# Nanobody variants against a DUF424 family protein

The target was a DUF424 family protein from Methanosarcinaceae archaeon Am2.

Target sequence: MYVKTYKSEKNFMVAVCDRDLIGQKLKNEKCEIHVSASFYQGNEADAETVTRLLMSATTANLIGKKSVSCAIDCELIDPDSVIYFGDIPHALYFTI

Starting nanobody, numbered sequentially: EVQLVESGGGLVQAGGSLRLSCVASGITIKDAFMAWYRQPPGNERDWVATITRRRTYYADSVKGRFTVSRDNAKNTLYLQMNSLEPEDTATYYCWDKGNNIWGQGTLVTVSS

A model of the two together, with the target as the first chain:
Amino acid sequence: MYVKTYKSEKNFMVAVCDRDLIGQKLKNEKCEIHVSASFYQGNEADAETVTRLLMSATTANLIGKKSVSCAIDCELIDPDSVIYFGDIPHALYFTI
Amino acid sequence: EVQLVESGGGLVQAGGSLRLSCVASGITIKDAFMAWYRQPPGNERDWVATITRRRTYYADSVKGRFTVSRDNAKNTLYLQMNSLEPEDTATYYCWDKGNNIWGQGTLVTVSS
Repeated sequence: MYVKTYKSEKNFMVAVCDRDLIGQKLKNEKCEIHVSASFYQGNEADAETVTRLLMSATTANLIGKKSVSCAIDCELIDPDSVIYFGDIPHALYFTI
Repeated sequence: EVQLVESGGGLVQAGGSLRLSCVASGITIKDAFMAWYRQPPGNERDWVATITRRRTYYADSVKGRFTVSRDNAKNTLYLQMNSLEPEDTATYYCWDKGNNIWGQGTLVTVSS
């Protein structure tokens, strides 16, 4: 997976994507997403590293089967909140 | 308003034990994603442990020595710290991830 972090005074945003999705444009019936390298392509990371970063995140943006599974497994994301582009899952986490 | 108040810190000899408490108000902590962090003197805040609805997670440096838990009836998060080492000296903070709220911290000093 690729992981990219965005840190500010009160916020820590974590963007995660499956490696093979970089540069793709994904569509469903409602919207289109660009898997932009500038937004998603940070460091390569394994599931353990991604999970650790997600546990400290105030916001997260995840795309891909492996990336979204990390967030579901650590209970950050409810499976029912996942949006699909064909078979490709996308999930967003926000603090209130 | 949501508020977290840590307590139970103090001075303890190496090998000793402490239990930290984090009392929550303005929120029910049942099923909440909560964590303990610590800030050693002159260093950045480090992750210690996380509790979710179903799971607990620990930093490698504390695994097997520290236990995170909660008491829903008392709306309180706990950190049981055993086999304390001088390197565990820090101000300990609790965090409620859902509201992004921190407590004010409780100081733990471990003497050799």

All structures and effects described here were computed, and none was measured by experiment.

## F33W + R54G + G98K

Here F33W + R54G + G98K raised predicted binding. In CDR1, W33 kept the packing of F33 on target M55. In CDR2, G54 retained the backbone hydrogen bond to target E75 but gave up the arginine's packing. In CDR3, G98 had only grazed the target, whereas K98 packed on its C-terminal I96 and formed a backbone-to-backbone hydrogen bond with it. Framework Y37 also gained a hydrogen bond to target S56.

The added contacts may explain the gain, although no single replacement could be credited. This variant became the incumbent, the best design so far.

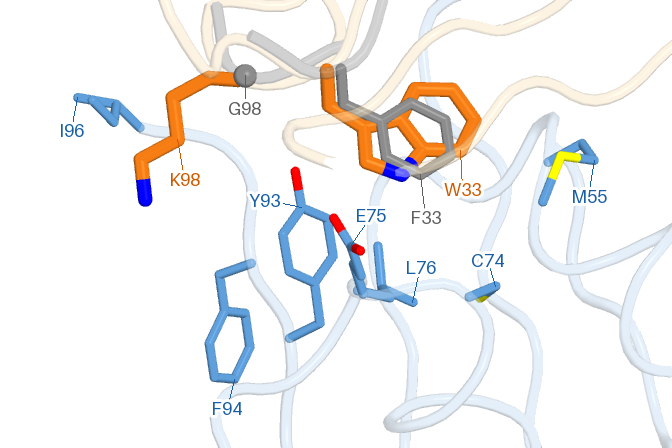
F33W and G98K near target M55, E75 and I96, with old side chains in gray, new ones in orange and target residues in blue. In every panel, a dashed line is a polar contact in that particular model; the text counts only contacts that most of the models share.

## Y57M + K98I + N99Q

With Y57M + K98I + N99Q, the binder was predicted to hold the target far less firmly. In the incumbent, Y57 of CDR2 lay against target T51, M55 and C74, while K98 engaged target I96 and N99 brushed it. The variant could not be placed reliably, so its contacts were unknown. A flexible methionine may have replaced the flat ring poorly, but either CDR3 replacement could also have contributed.

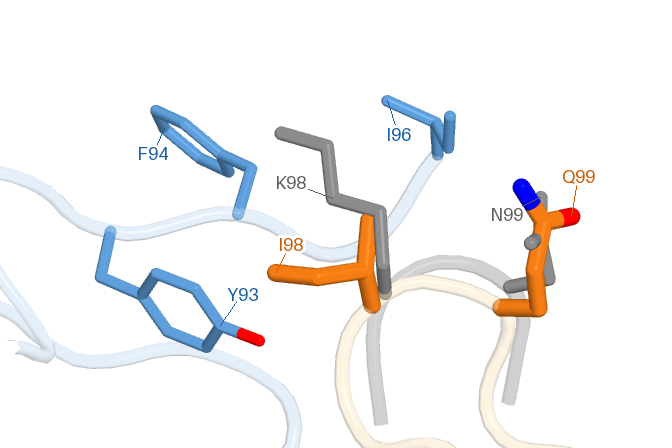
K98I and N99Q with target Y93, F94 and I96.

## K30E + R55L

All told, the K30E + R55L variant was predicted to bind the target more strongly. Position 30 in CDR1 made no lasting contact with either side chain. In CDR2, R55 had hydrogen-bonded to the backbone of target D73, whereas L55 packed on target C74 and E75. Binder W33 also gained packing on E75.

Nonpolar contact may have been worth more here than the hydrogen bond of a flexible arginine, though an indirect effect of K30E could not be excluded. Both replacements were carried forward.

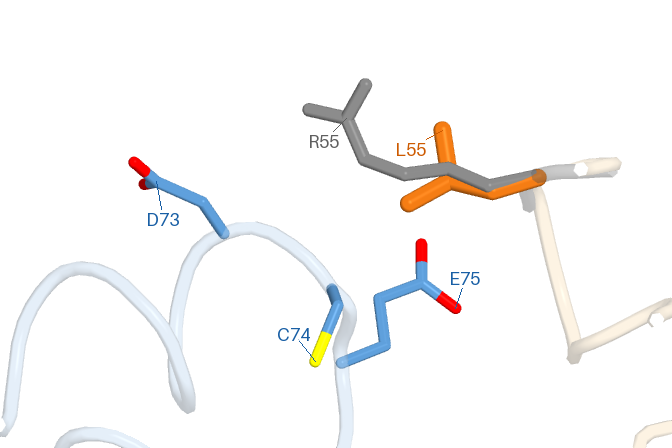
R55L with target D73, C74 and E75.

## Y57I + N99T

In the Y57I + N99T variant, predicted recognition of the target was much poorer than in the incumbent. Binder Y57 had covered target M55 and C74, and N99 had made only glancing contact with target I96. No dependable model of the complex emerged. Loss of the ring was the likelier cause, given the marginal role of N99, but the replacements were not separated.

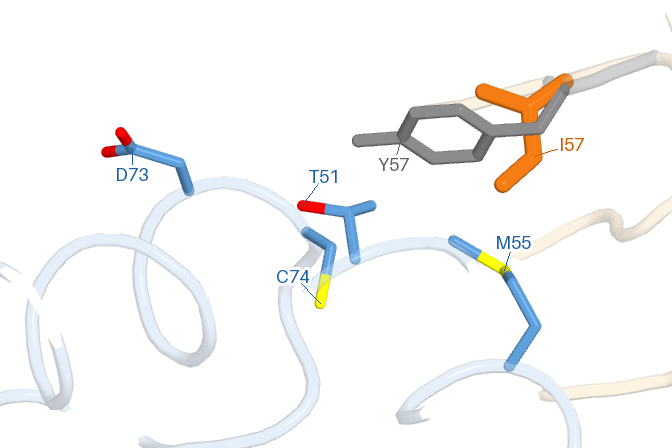
Y57I laid onto the earlier design's pose, with target T51, M55 and C74.

## Y57L + A59L + K98H

Here Y57L + A59L + K98H sharply lowered predicted binding. Binder L57 still packed on target M55 but lost the tyrosine's contact with C74. Also in CDR2, L59 just reached target R52, where alanine had made no consistent contact. H98 preserved both the packing and the backbone hydrogen bond with target I96.

Binder R53, although unchanged, lost its backbone hydrogen bond to target E75. The losses thus clustered in CDR2, suggesting that this loop sat less well against the target.

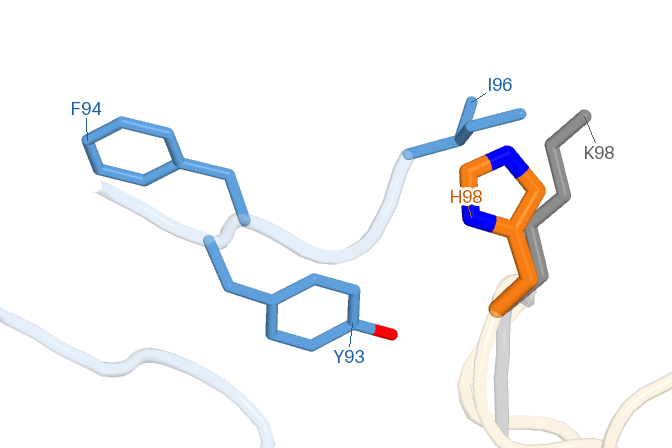
K98H with target Y93, F94 and I96.

## T52V + K97H

With T52V + K97H, the modelled binder held the target much less firmly. T52 in CDR2 had hydrogen-bonded to and packed on target E75. K97 in CDR3 had hydrogen-bonded to the backbone of target L54, M55 and A57 while packing on L76 and Y93.

The variant's position on the target was uncertain. Valine lacks the threonine hydroxyl, and histidine lacks the reach of lysine, so either replacement could have removed a polar anchor.

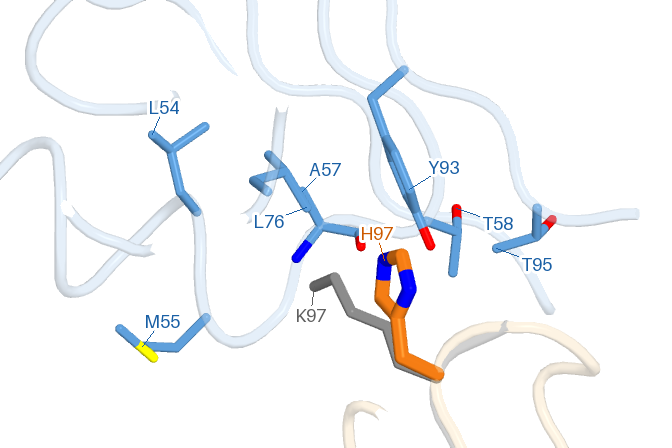
K97H laid onto the earlier design's pose, with target L54, M55, A57, L76 and Y93.

## L55H + W95R

All told, the L55H + W95R variant was expected to bind the target far more weakly. Binder L55 had rested on target C74 and E75, and W95 in CDR3 on target S56. No reliable binding arrangement was found. Both replacements put polar groups in place of largely nonpolar packing surfaces, and either may have been costly.

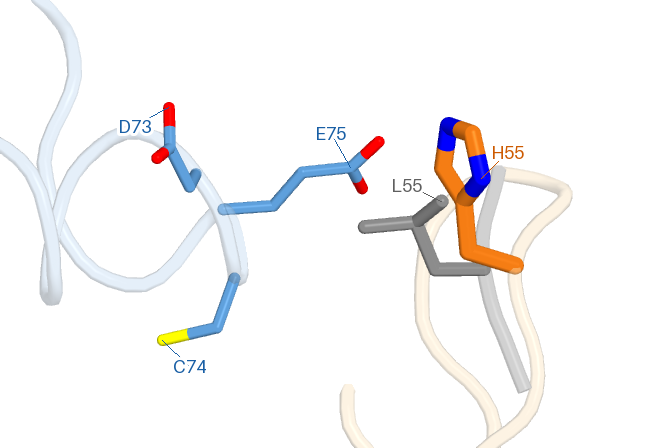
L55H laid onto the earlier design's pose, with target D73, C74 and E75.

## T52Y

In the T52Y variant, computed recognition of the target fell far below that of the incumbent, and the complex could not be modelled with confidence. This single replacement showed that binder position 52 was sensitive in its own right. Tyrosine retains a hydroxyl but carries it at the end of a bulky ring, which probably could not reproduce the close fit and hydrogen bond of threonine at target E75.

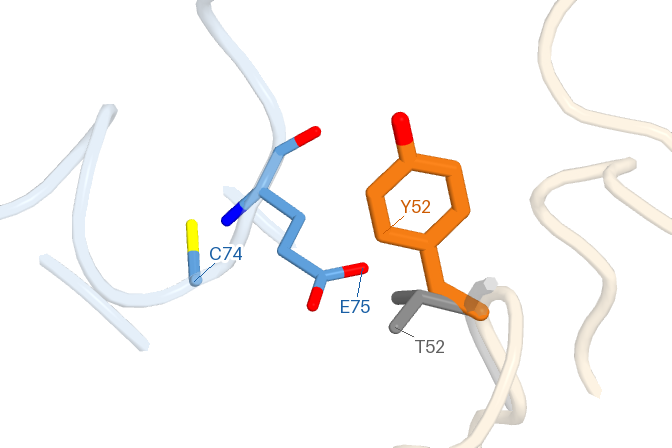
T52Y laid onto the earlier design's pose, with target C74 and E75.

## R53K

Here R53K kept predicted binding about steady. Like the arginine, K53 in CDR2 formed a backbone hydrogen bond to target E75. An interaction made through the main chain would be expected to survive an exchange between long, positively charged side chains. The incumbent, with R53, was retained.

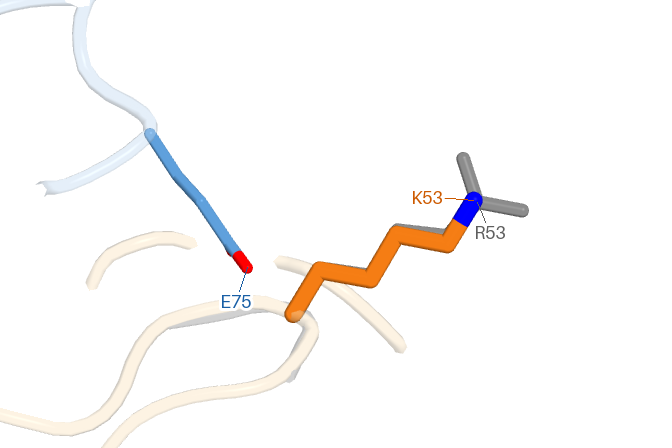
R53K with target E75.

## G54H + L55F

With G54H + L55F, the binder's predicted hold on the target was far weaker. Binder G54 had made a backbone hydrogen bond to target E75, and L55 had packed on C74 and E75. The variant lacked a trustworthy placement. Adjacent rings may have crowded this part of CDR2, although the starting design had accommodated arginine at position 54, so glycine was not obligatory.

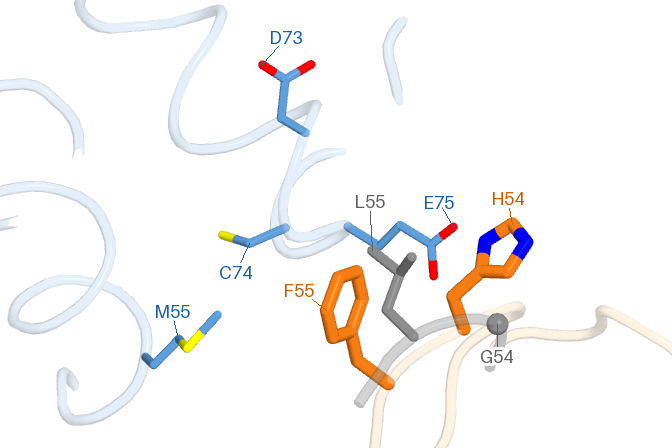
G54H and L55F with target M55, C74 and E75.

## Y57F

All told, the Y57F variant bound the target more strongly in the prediction. Binder F57 packed on target M55 and C74 just as the tyrosine had, so the contacts alone did not explain the gain. The replacement removed only a hydroxyl that made no hydrogen bond to the target, and a wholly nonpolar ring may have better suited these sulfur-containing residues. This variant became the incumbent.

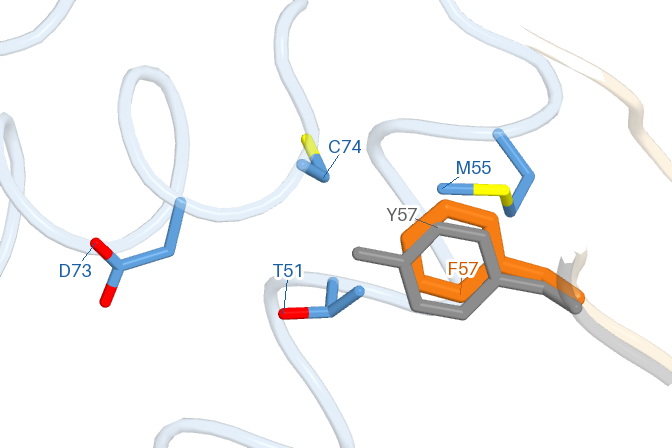
Y57F with target T51, M55 and C74.

## D31N + R53K

In the D31N + R53K variant, modelled recognition of the target was much poorer than in the incumbent. D31 in CDR1 had made no persistent target contact, while R53 had bonded through its backbone to target E75. The variant could not be positioned with certainty.

Because R53K alone had been roughly neutral in the previous incumbent, suspicion fell on D31N or on the combination. The contacts did not account for the loss.

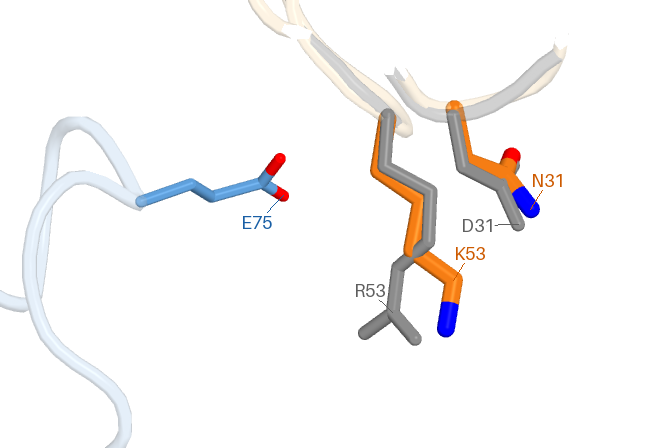
D31N and R53K laid onto the earlier design's pose, with target E75.

## W33F + F57L + N100K

Here W33F + F57L + N100K greatly lowered predicted binding, and no dependable complex was obtained. In the incumbent, W33 spanned target M55, C74, E75 and L76, and F57 shared M55 and C74. N100 in CDR3 hydrogen-bonded to the backbone of target K10 and packed on T95. The smaller side chains at 33 and 57 may have left the nonpolar patch underfilled, while lysine may have fitted the asparagine's site poorly.

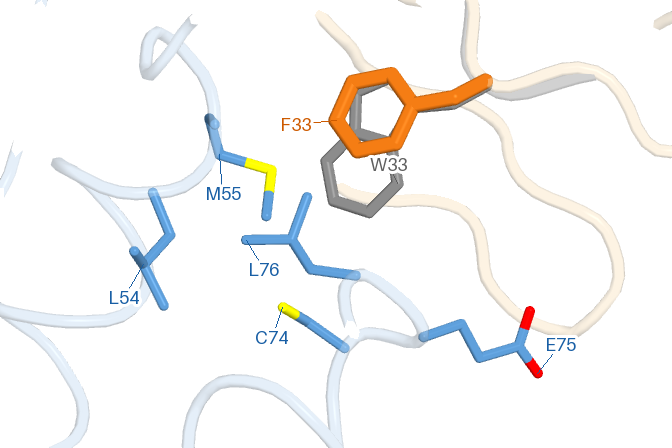
W33F laid onto the earlier design's pose, with target M55, C74, E75 and L76.

## T52D + G54A + F57L

With T52D + G54A + F57L, the binder was computed to hold the target far less firmly. Binder T52 and G54 had both hydrogen-bonded to target E75, and F57 had covered M55 and C74. The new contacts could not be established. Aspartate would bring a negative charge close to E75, and leucine again removed the ring at 57; neither effect was separable from that of G54A.

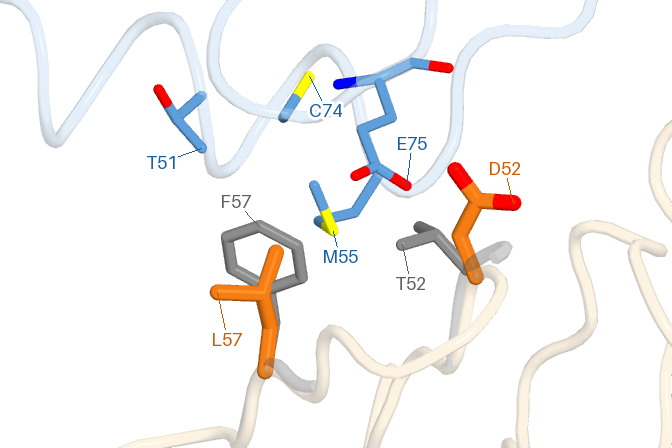
T52D and F57L laid onto the earlier design's pose, with target M55, C74 and E75.

## T52I + N100Y

All told, the T52I + N100Y variant was predicted to bind the target much more weakly, with no credible placement. Isoleucine could not supply the side-chain hydrogen bond of binder T52 to target E75. Tyrosine may have been too large to replace binder N100 against target T95 and the backbone of K10. Either change could have caused the loss.

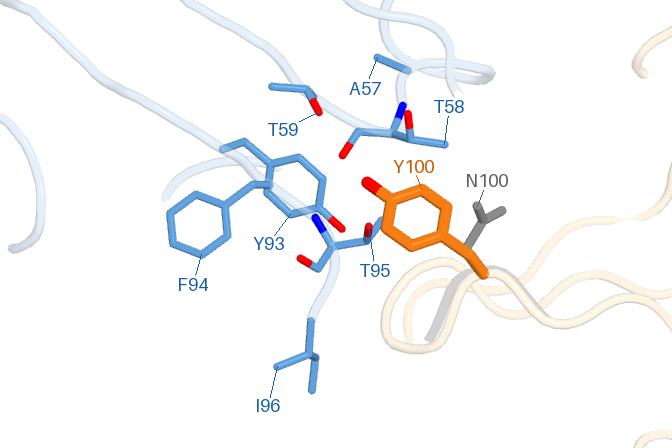
N100Y laid onto the earlier design's pose, with target T58, Y93, T95 and I96.

## R53S + K97R

In the R53S + K97R variant, predicted recognition of the target was far poorer than in the incumbent. Binder S53 kept the backbone hydrogen bond to target E75 and added a further hydrogen bond to it. R97 reproduced the lysine's bonds to the backbone of target L54, M55 and A57 and its packing on L76 and Y93. Framework W47, however, lost its packing on target R52.

These contacts scarcely explained so large a decline. Removing a positive charge near E75, or fitting a bulkier group at 97, may have contributed.

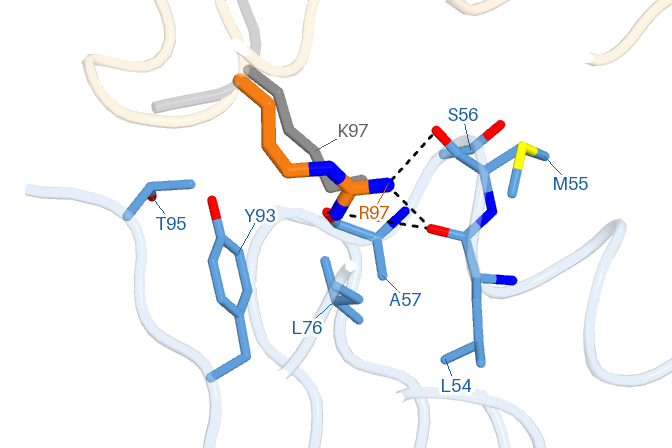
K97R with target L54, M55, A57, L76 and Y93.

## The resulting design

The best design overall was the Y57F variant, which carried K30E + F33W + R54G + R55L + Y57F + G98K. Its interface was modelled confidently, and its predicted binding was far stronger than that of the starting nanobody.

Final sequence: EVQLVESGGGLVQAGGSLRLSCVASGITIEDAWMAWYRQPPGNERDWVATITRGLTFYADSVKGRFTVSRDNAKNTLYLQMNSLEPEDTATYYCWDKKNNIWGQGTLVTVSS

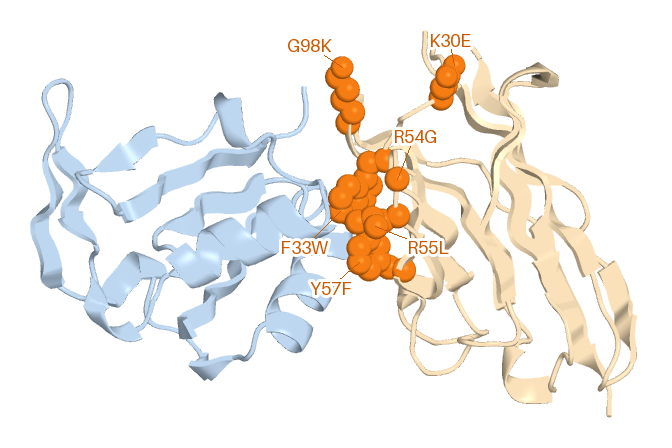
The whole final complex, with the target in pale blue, the binder in pale orange and side chains that differ from the start as orange spheres.

## What the predictions favored

The predictions favored broad nonpolar cover over target M55 and C74. Binder W33 and F57 touched both, W47 and T50 added packing on M55, and L55 lay on C74 and E75. At position 57, phenylalanine outperformed tyrosine, and every variant with a nonaromatic residue there fared much worse, although each carried other replacements.

Target E75 called for closely placed hydrogen bonds from binder T52 and the backbone at 53 and 54. The small, hydroxyl-bearing threonine was preferred: tyrosine alone was highly unfavorable, as were combinations containing valine, isoleucine or aspartate. Position 53 accepted arginine or, as a lone replacement, lysine.

In CDR3, the favored design used the long, slender K97 to reach the backbone of target L54, M55 and A57. K98 paired with the backbone of target I96, the compact amide N100 bonded to the backbone of target K10, and W95 joined framework Y37 at target S56.

The predictions argued for avoiding bulk or negative charge at binder position 52, loss of the ring at 57, and substitutes for K97, with only the bulk at 52 tested in isolation. They also gave reason for caution with residues outside the interface, such as D31, and with replacements that merely appeared to preserve the existing contacts.